# Fitting a minibinder to a charged protein surface

A surface that mixes lysines and arginines with small nonpolar patches poses a double problem: a binder must accommodate flexible, well-hydrated charges while fitting the hydrocarbon between them. The target here, a bacterial methylated-DNA-[protein]-cysteine S-methyltransferase DNA binding domain-containing protein, presented such a site.

Target sequence: MSNISFLEKLQTAPQATFHKLDVVKSKRMAGAQTLYIPSVSDVAETIRKIPKGETKTIEQLRDDLAKIGKADTACPAKTIKYWKWMASLNESPVKYPEYDIPWWRVLKSGKPSRHMPGGIENQLKILKAEGVDIKL

Starting 73-residue minibinder: MTKEERIEKIFRLVEIASKSEELRDALAREIRRYSRRFDSDWAEDYAQSLDQHPGGWAEALKDIREFFEEELQ

Computed backbone of the complex, before any changes:
Amino acid sequence: MSNISFLEKLQTAPQATFHKLDVVKSKRMAGAQTLYIPSVSDVAETIRKIPKGETKTIEQLRDDLAKIGKADTACPAKTIKYWKWMASLNESPVKYPEYDIPWWRVLKSGKPSRHMPGGIENQLKILKAEGVDIKL
Amino acid sequence: MTKEERIEKIFRLVEIASKSEELRDALAREIRRYSRRFDSDWAEDYAQSLDQHPGGWAEALKDIREFFEEELQ
Repeated sequence: MSNISFLEKLQTAPQATFHKLDVVKSKRMAGAQTLYIPSVSDVAETIRKIPKGETKTIEQLRDDLAKIGKADTACPAKTIKYWKWMASLNESPVKYPEYDIPWWRVLKSGKPSRHMPGGIENQLKILKAEGVDIKL
Repeated sequence: MTKEERIEKIFRLVEIASKSEELRDALAREIRRYSRRFDSDWAEDYAQSLDQHPGGWAEALKDIREFFEEELQ
């Protein structure tokens, strides 16, 4: 029902950016000197590459995104937010190919997330149907 | 402090965090306290984004507000 809200947010999201971190921020980020803030398209592509029967953590996706952006690290909030927005949009019977991702194959810290459509139980059910059995 | 009381404190900090690094640090600490208290690993990612954000805090603060509005629901 509120898919128009998520669609508009995804369509108006900013382009990816690259940043050098100052000394203070670098120390806070374990010495990372450069930061990639990914686009929606970057996040969608990294998730789309996860094959059936496999999972990646959001943390592993950030590593992939950092490589795409040629940076030492990638933005945590944008990565997790775009994942959630696309997952939420995919609840709609109307599908949008550029945002149609296998969101259930992404785990936060190795676990299903209550933030995903239908909650933890739904994500576990979909993963089990794909042969992935996650123990809580 | 209740979950709702902590979120309200976070909202108050969000409103003023653009004013200084000290206020942004205070906001990150409160988000991390929330994360630990309520086992919210997503909240930790938003705190990390404050740590690393290179400037233009309005978007990062908007992201934090939106996340905690959902948590309040």

All structures and effects on binding came from structure prediction and should be read as plausible estimates, since none was measured. Each step altered the best design so far. Residues belong to the binder unless labelled as the target's.

## 1. p.Glu21His/p.Glu59Leu/p.Glu71Ser

Glu21 in helix 2 and Glu59 and Glu71 in helix 4 formed salt bridges with target Arg28, Lys78 and Arg114, respectively. The variant ranked far lower than the start. None of the replacements held a steady contact, suggesting that the three charge pairs mattered collectively.

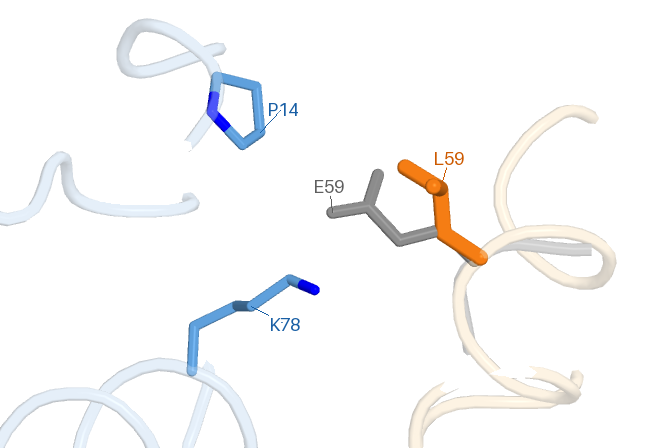
p.Glu59Leu near target Pro14 and Lys78, with the old side chain gray, the new one orange and target residues blue. Only one of the repeated predictions is pictured each time, with dashes for its possible hydrogen bonds; the description keeps to bonds found in a majority of the models.

## 2. p.Gln48Glu/p.Gln52Met

In helix 3, both glutamines lay against target Pro76, and Gln52 also met target Met29 and Leu35. The predicted effect was positive, and both substitutions were kept. Glu48 added a salt bridge to target Arg62, while Met52 retained the same three nonpolar neighbours, which probably suited its thioether better than an amide.

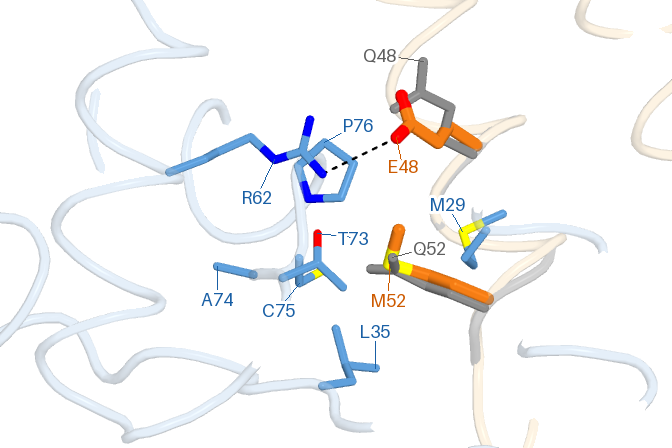
p.Gln52Met/p.Gln48Glu with target Met29, Leu35, Arg62 and Pro76.

## 3. p.Glu48Ser/p.Ser49Asn/p.Asp63Glu

Glu48 paired with target Arg62, Ser49 hydrogen-bonded to the backbone of target Ala77, and Asp63 in helix 4 bridged target Lys78 and Lys81. These substitutions were expected to reduce affinity sharply. Glu63 preserved both bridges, but Ser48 disengaged and Asn49 touched target Ala77 without the hydrogen bond, possibly loosening helix 3.

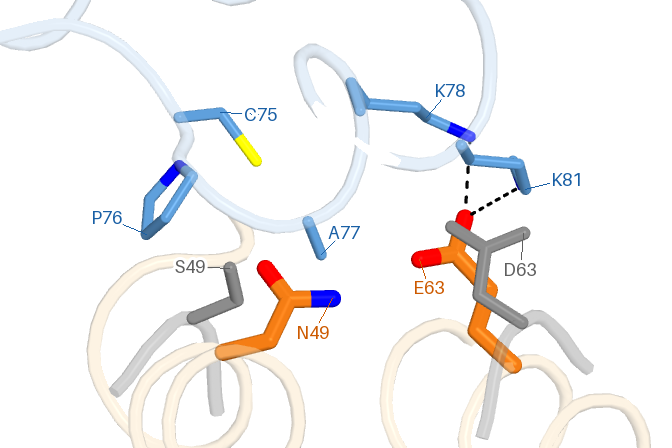
p.Asp63Glu/p.Ser49Asn with target Ala77, Lys78 and Lys81.

## 4. p.Val14Ala/p.Glu48Gln/p.Trp57Asp

Val14 in helix 1 had no steady target partner, Glu48 bridged to target Arg62, and Trp57, in the loop after helix 3, grazed target Lys25. This design ranked higher and became the best so far.

Ala14 stayed off the interface, the restored Gln48 gave up the evidently dispensable bridge, and Asp57 only brushed target Ile37. Elsewhere, Glu21 paired with target Lys25, and His53 settled against target Ile37 and Cys75. The benefit may have been indirect, since the substituted residues' own contacts did not explain it.

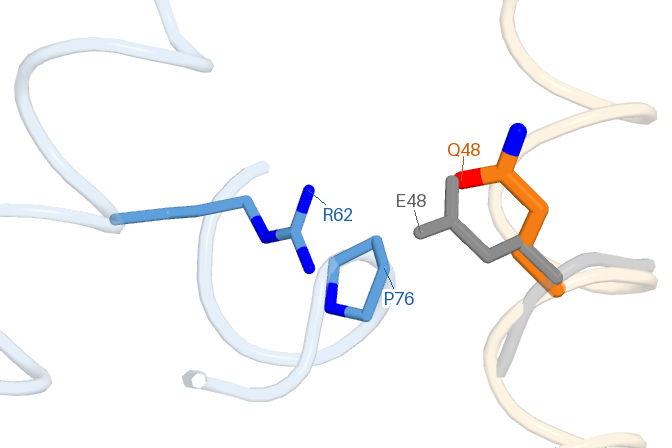
p.Glu48Gln beside target Arg62 and Pro76.

## 5. p.Asp41Gln/p.Asp51Gln/p.Pro54Glu

In helix 3, Asp41 skimmed target Lys108 and Asp51 rested on target Arg28, while loop residue Pro54 met target His19. The predicted effect was negative. Gln41 packed against target Lys108, but Gln51 and Glu54 made only glancing contacts. Losing two packing interactions, and perhaps proline's rigidity, may have outweighed that gain.

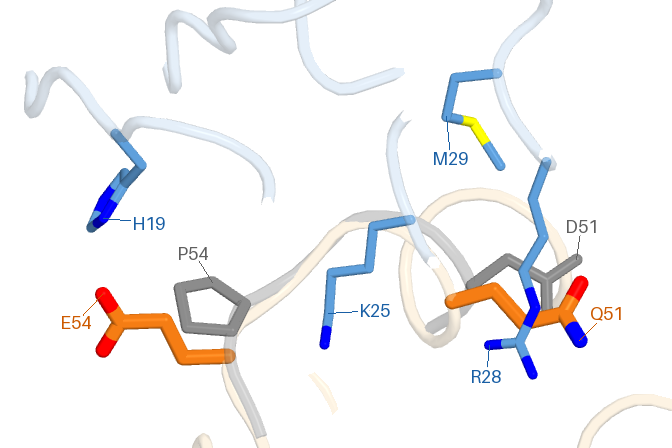
p.Asp51Gln/p.Pro54Glu with target His19, Lys25 and Arg28.

## 6. p.Glu21Gln/p.Leu50Val

Glu21 formed a salt bridge with target Lys25, whereas Leu50 in helix 3 had no steady target contact. Replacing them was expected to hurt considerably. Neutral Gln21 merely grazed target Lys25 and Arg28, and Val50 remained unengaged. Either the lost charge or valine's poorer helix propensity could have contributed.

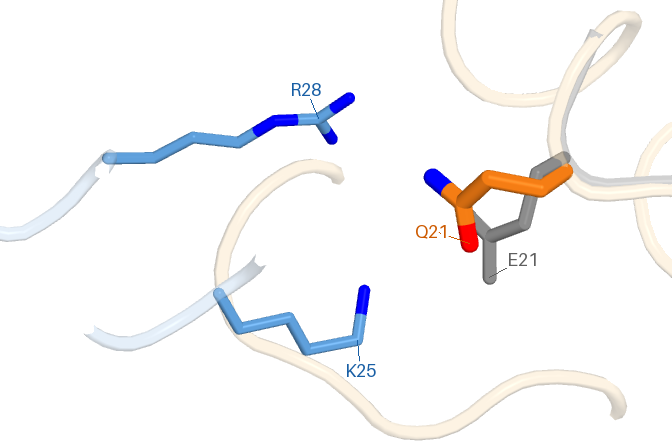
p.Glu21Gln near target Lys25 and Arg28.

## 7. p.Glu66Arg/p.Phe67Leu/p.Glu70Arg

Along helix 4, Glu66 and Glu70 paired with target Lys81 and Lys84, and Phe67 lightly touched target His115. Predicted affinity fell steeply. The binder could not be placed reliably, plausibly because two charge reversals turned attraction to the lysines into repulsion.

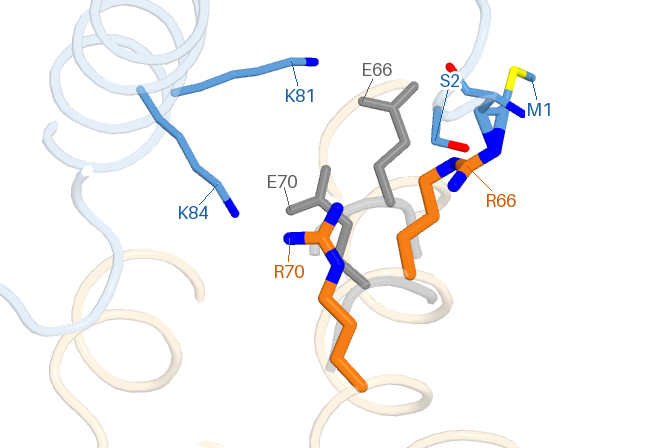
p.Glu66Arg/p.Glu70Arg with target Lys81 and Lys84.

## 8. p.Asp51Glu/p.Asp63Glu/p.Glu71Arg

Asp51 leaned on target Arg28, Asp63 bridged target Lys78 and Lys81, and Glu71 paired with target Arg114. The result ranked much lower. Glu63 kept its bridges, but Glu51 made only marginal contact. Arg71 hydrogen-bonded to target His115 while bringing positive charge close to target Arg114, a likely penalty.

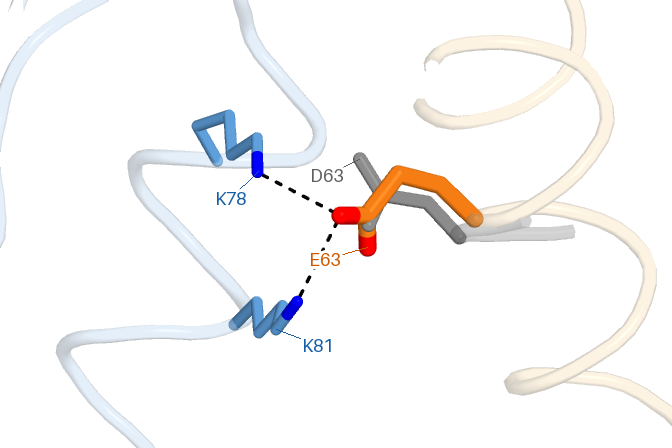
p.Asp63Glu beside target Lys78 and Lys81.

## 9. p.Tyr46Glu/p.His53Arg/p.Glu66Leu

Tyr46 in helix 3 covered target Ala77 and Ile80, His53 in the loop met target Ile37 and Cys75, and Glu66 paired with target Lys81. The predicted effect was strongly negative. Glu46 took over the bridge to target Lys81 but left target Ile80, Arg53 approached target Lys78, and Leu66 touched target Trp85. Lost aromatic packing, fewer salt bridges and repulsion may all have counted.

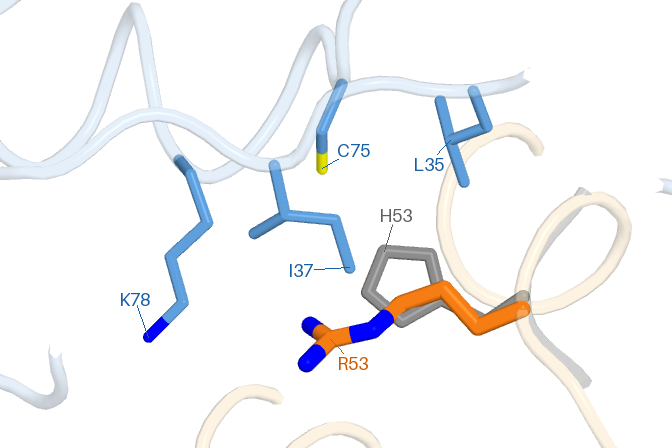
p.His53Arg with target Ile37, Cys75 and Lys78.

## 10. p.Asp51Tyr/p.His53Asp/p.Glu66Lys

Asp51 contacted target Arg28, His53 lay on target Ile37 and Cys75, and Glu66 bridged to target Lys81. A large reduction in affinity was expected. Tyr51 hydrogen-bonded to target Arg28 through a backbone group, but Asp53 scarcely reached the nonpolar patch and Lys66 found no partner. Those losses probably exceeded the value of new salt bridges from Asp57 and Glu59.

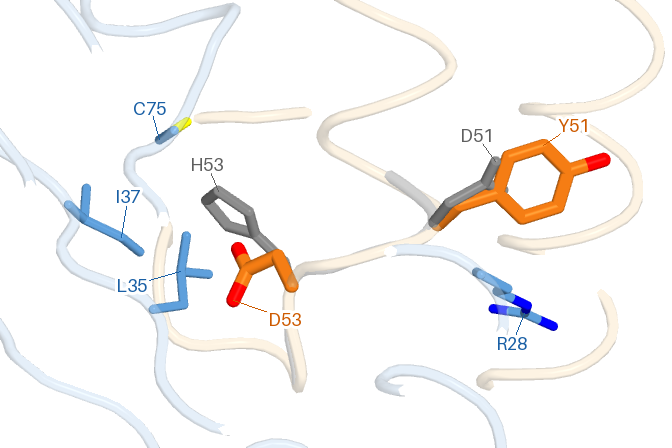
p.His53Asp/p.Asp51Tyr with target Arg28, Ile37 and Cys75.

## 11. p.Asp25Ser/p.Asp41Asn/p.Phe67Asp

Asp25 in helix 2 paired with target Arg28, while Asp41 and Phe67 brushed target Lys108 and His115, respectively. The variant ranked far lower. No dependable binding geometry emerged, leaving the cause uncertain. As in step 7, Phe67 had been replaced, so its ring may have supported the binder's fold.

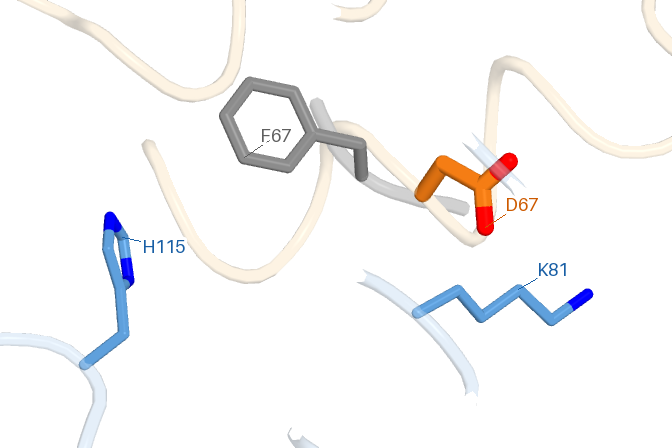
p.Phe67Asp, superimposed on the earlier design's pose, near target Lys81 and His115.

## 12. p.Asp45Leu/p.Leu50Trp/p.Pro54Leu

Asp45 in helix 3 touched target Pro76 and Ile80 and bridged to target Lys108; Leu50 lacked a target partner, and Pro54 met target His19. The combination was expected to hurt badly. Leu45 kept the packing without the bridge, Trp50 made no steady contact, and Leu54 shifted to target Lys25, which lost its pairing with Glu21. Both missing salt bridges and internal crowding by tryptophan were plausible causes.

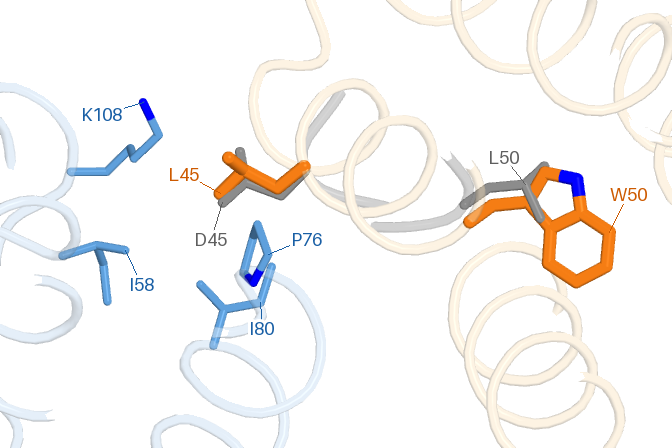
p.Asp45Leu/p.Leu50Trp with target Pro76, Ile80 and Lys108.

## 13. p.Asp25Ala/p.Met52Leu/p.Pro54Ile

Asp25 paired with target Arg28, Met52 nestled among target Met29, Leu35 and Pro76, and Pro54 touched target His19. This design ranked lower. Leu52 kept those neighbours and added target Leu21, but Ala25 disengaged and Ile54 moved onto target Lys25. The loss of helix 2's bridges from Asp25 and Glu21 probably offset the extra packing.

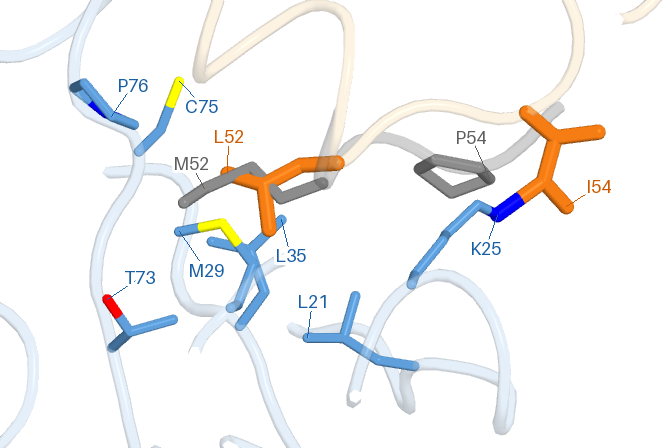
p.Met52Leu/p.Pro54Ile with target Leu21, Lys25, Met29 and Leu35.

## 14. p.Glu21Gln/p.Ser49Trp

Glu21 bridged to target Lys25, and Ser49 hydrogen-bonded to the backbone of target Ala77. The predicted effect was markedly negative. Both interactions disappeared, and Trp49 spread over target Ile37, Cys75 and Ala77 while His53 lost its hold there. Competition between the two rings could have been responsible, as could p.Glu21Gln, shared with step 6.

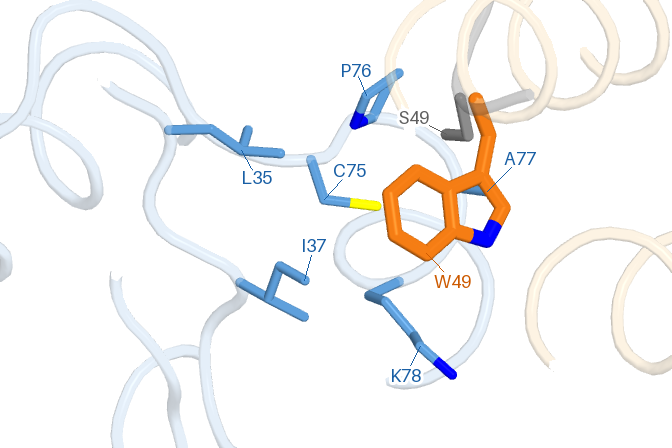
p.Ser49Trp with target Ile37, Cys75 and Ala77.

## 15. p.Asp45Glu/p.Tyr46Leu/p.Gly55Glu

Asp45 paired with target Lys108, Tyr46 covered target Ala77 and Ile80, and loop residue Gly55 grazed target Lys25. The substitutions were expected to reduce affinity. Glu55 hydrogen-bonded to target His19, but Leu46 hardly reached target Ala77, and Glu45, though still bridged, approached target Glu59. Thinner packing and like-charge repulsion were the likely costs.

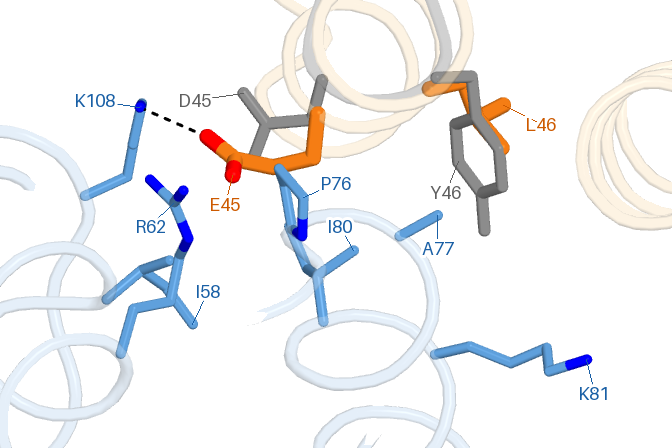
p.Asp45Glu/p.Tyr46Leu with target Ala77, Ile80 and Lys108.

## 16. p.Asp41Tyr/p.Glu59Asp/p.Glu66Met

Asp41 skimmed target Lys108, while the binder's Glu59 and Glu66 paired with target Lys78 and Lys81. The variant ranked much lower. Tyr41 engaged target Lys108 and Lys111, Asp59 kept its bridge, and Met66 lay against target Lys9. The lost charge at position 66 may have mattered, although the contacts did not fully explain so large a drop.

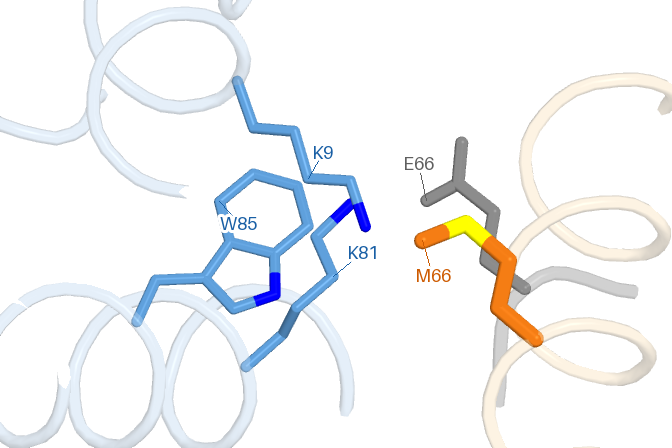
p.Glu66Met with target Lys9, Lys81 and Trp85.

## 17. p.Ser49Trp/p.His53Ala/p.Gly55Asp

Ser49 bonded to the backbone of target Ala77, His53 occupied the patch at target Ile37 and Cys75, and Gly55 brushed target Lys25. Together the substitutions were expected to enhance affinity, and all were carried forward.

Trp49 covered target Ile37, Cys75, Ala77 and Lys78, while Ala53 only grazed target Lys25. Asp55 paired with that lysine despite the nearby target Asp22. Compared with step 14, alanine may have made room for the indole, but the retained Glu21 and new Asp55 offered other explanations.

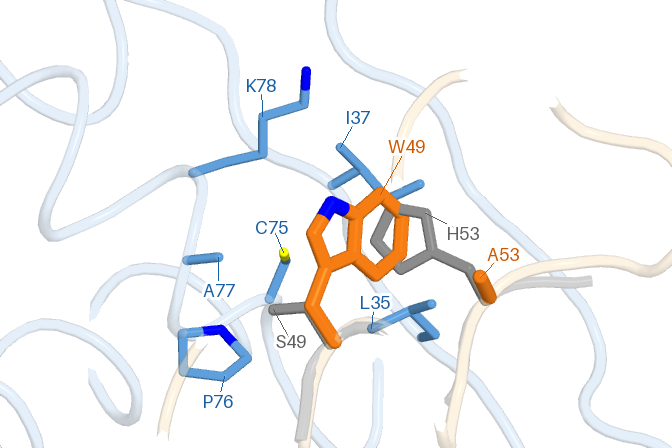
p.Ser49Trp/p.His53Ala with target Ile37, Cys75, Ala77 and Lys78.

## 18. p.Asp45Glu/p.Asp63Glu/p.Glu70Asn

Asp45 bridged to target Lys108, Asp63 to target Lys78 and Lys81, and Glu70 to target Lys84. The predicted effect was strongly negative. Both longer acids kept their bridges, but Glu45 again neared target Glu59, and Asn70 lost contact. Repulsion and a missing charge pair probably contributed.

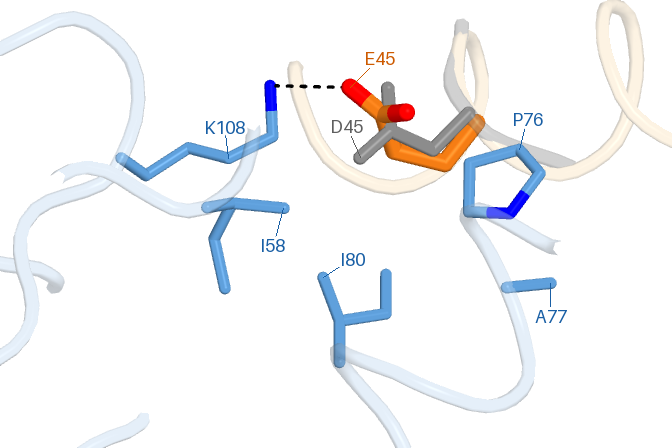
p.Asp45Glu with target Pro76, Ile80 and Lys108.

## What the target wanted from a binder

The design from step 17 was the best overall and ranked far higher than the start, with a confidently predicted interface. It carried p.Val14Ala/p.Ser49Trp/p.Gln52Met/p.His53Ala/p.Gly55Asp/p.Trp57Asp.

Final sequence: MTKEERIEKIFRLAEIASKSEELRDALAREIRRYSRRFDSDWAEDYAQWLDMAPDGDAEALKDIREFFEEELQ

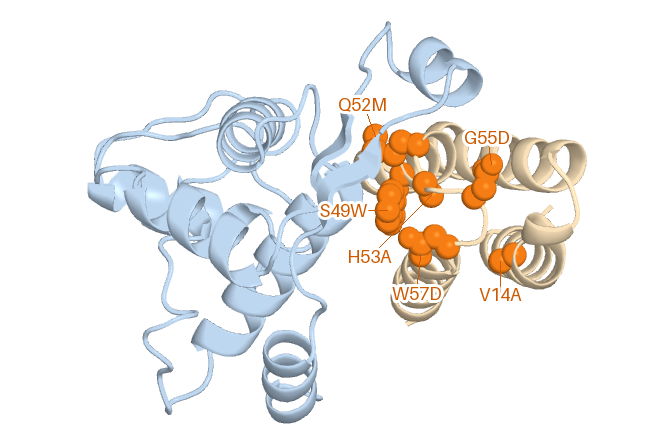
The final complex, with the target pale blue, the binder pale orange and side chains differing from the start as orange spheres.

The predictions favored large nonpolar side chains along helix 3. Trp42, which was never varied, lay among target Ile80, Trp83, His115 and Met116, and Tyr46 rested on target Ala77. Trp49, accompanied by a small residue at position 53, covered target Ile37 and Cys75, while Met52 fitted against target Met29, Leu35 and Pro76.

Around this core, they favored acids facing the target's bases: Glu21 for target Arg28, the short Asp45 for target Lys108, Asp55 for target Lys25, and Glu59, Asp63, Glu66, Glu70 and Glu71 for target Lys78, Lys81, Lys84 and Arg114. They disfavored designs that neutralized or reversed the tested acids in this set, lengthened Asp45 or Asp63, or replaced Tyr46, Leu50, Asp51, Pro54 or Phe67. Because every step combined substitutions, these preferences remained inferences for any single position.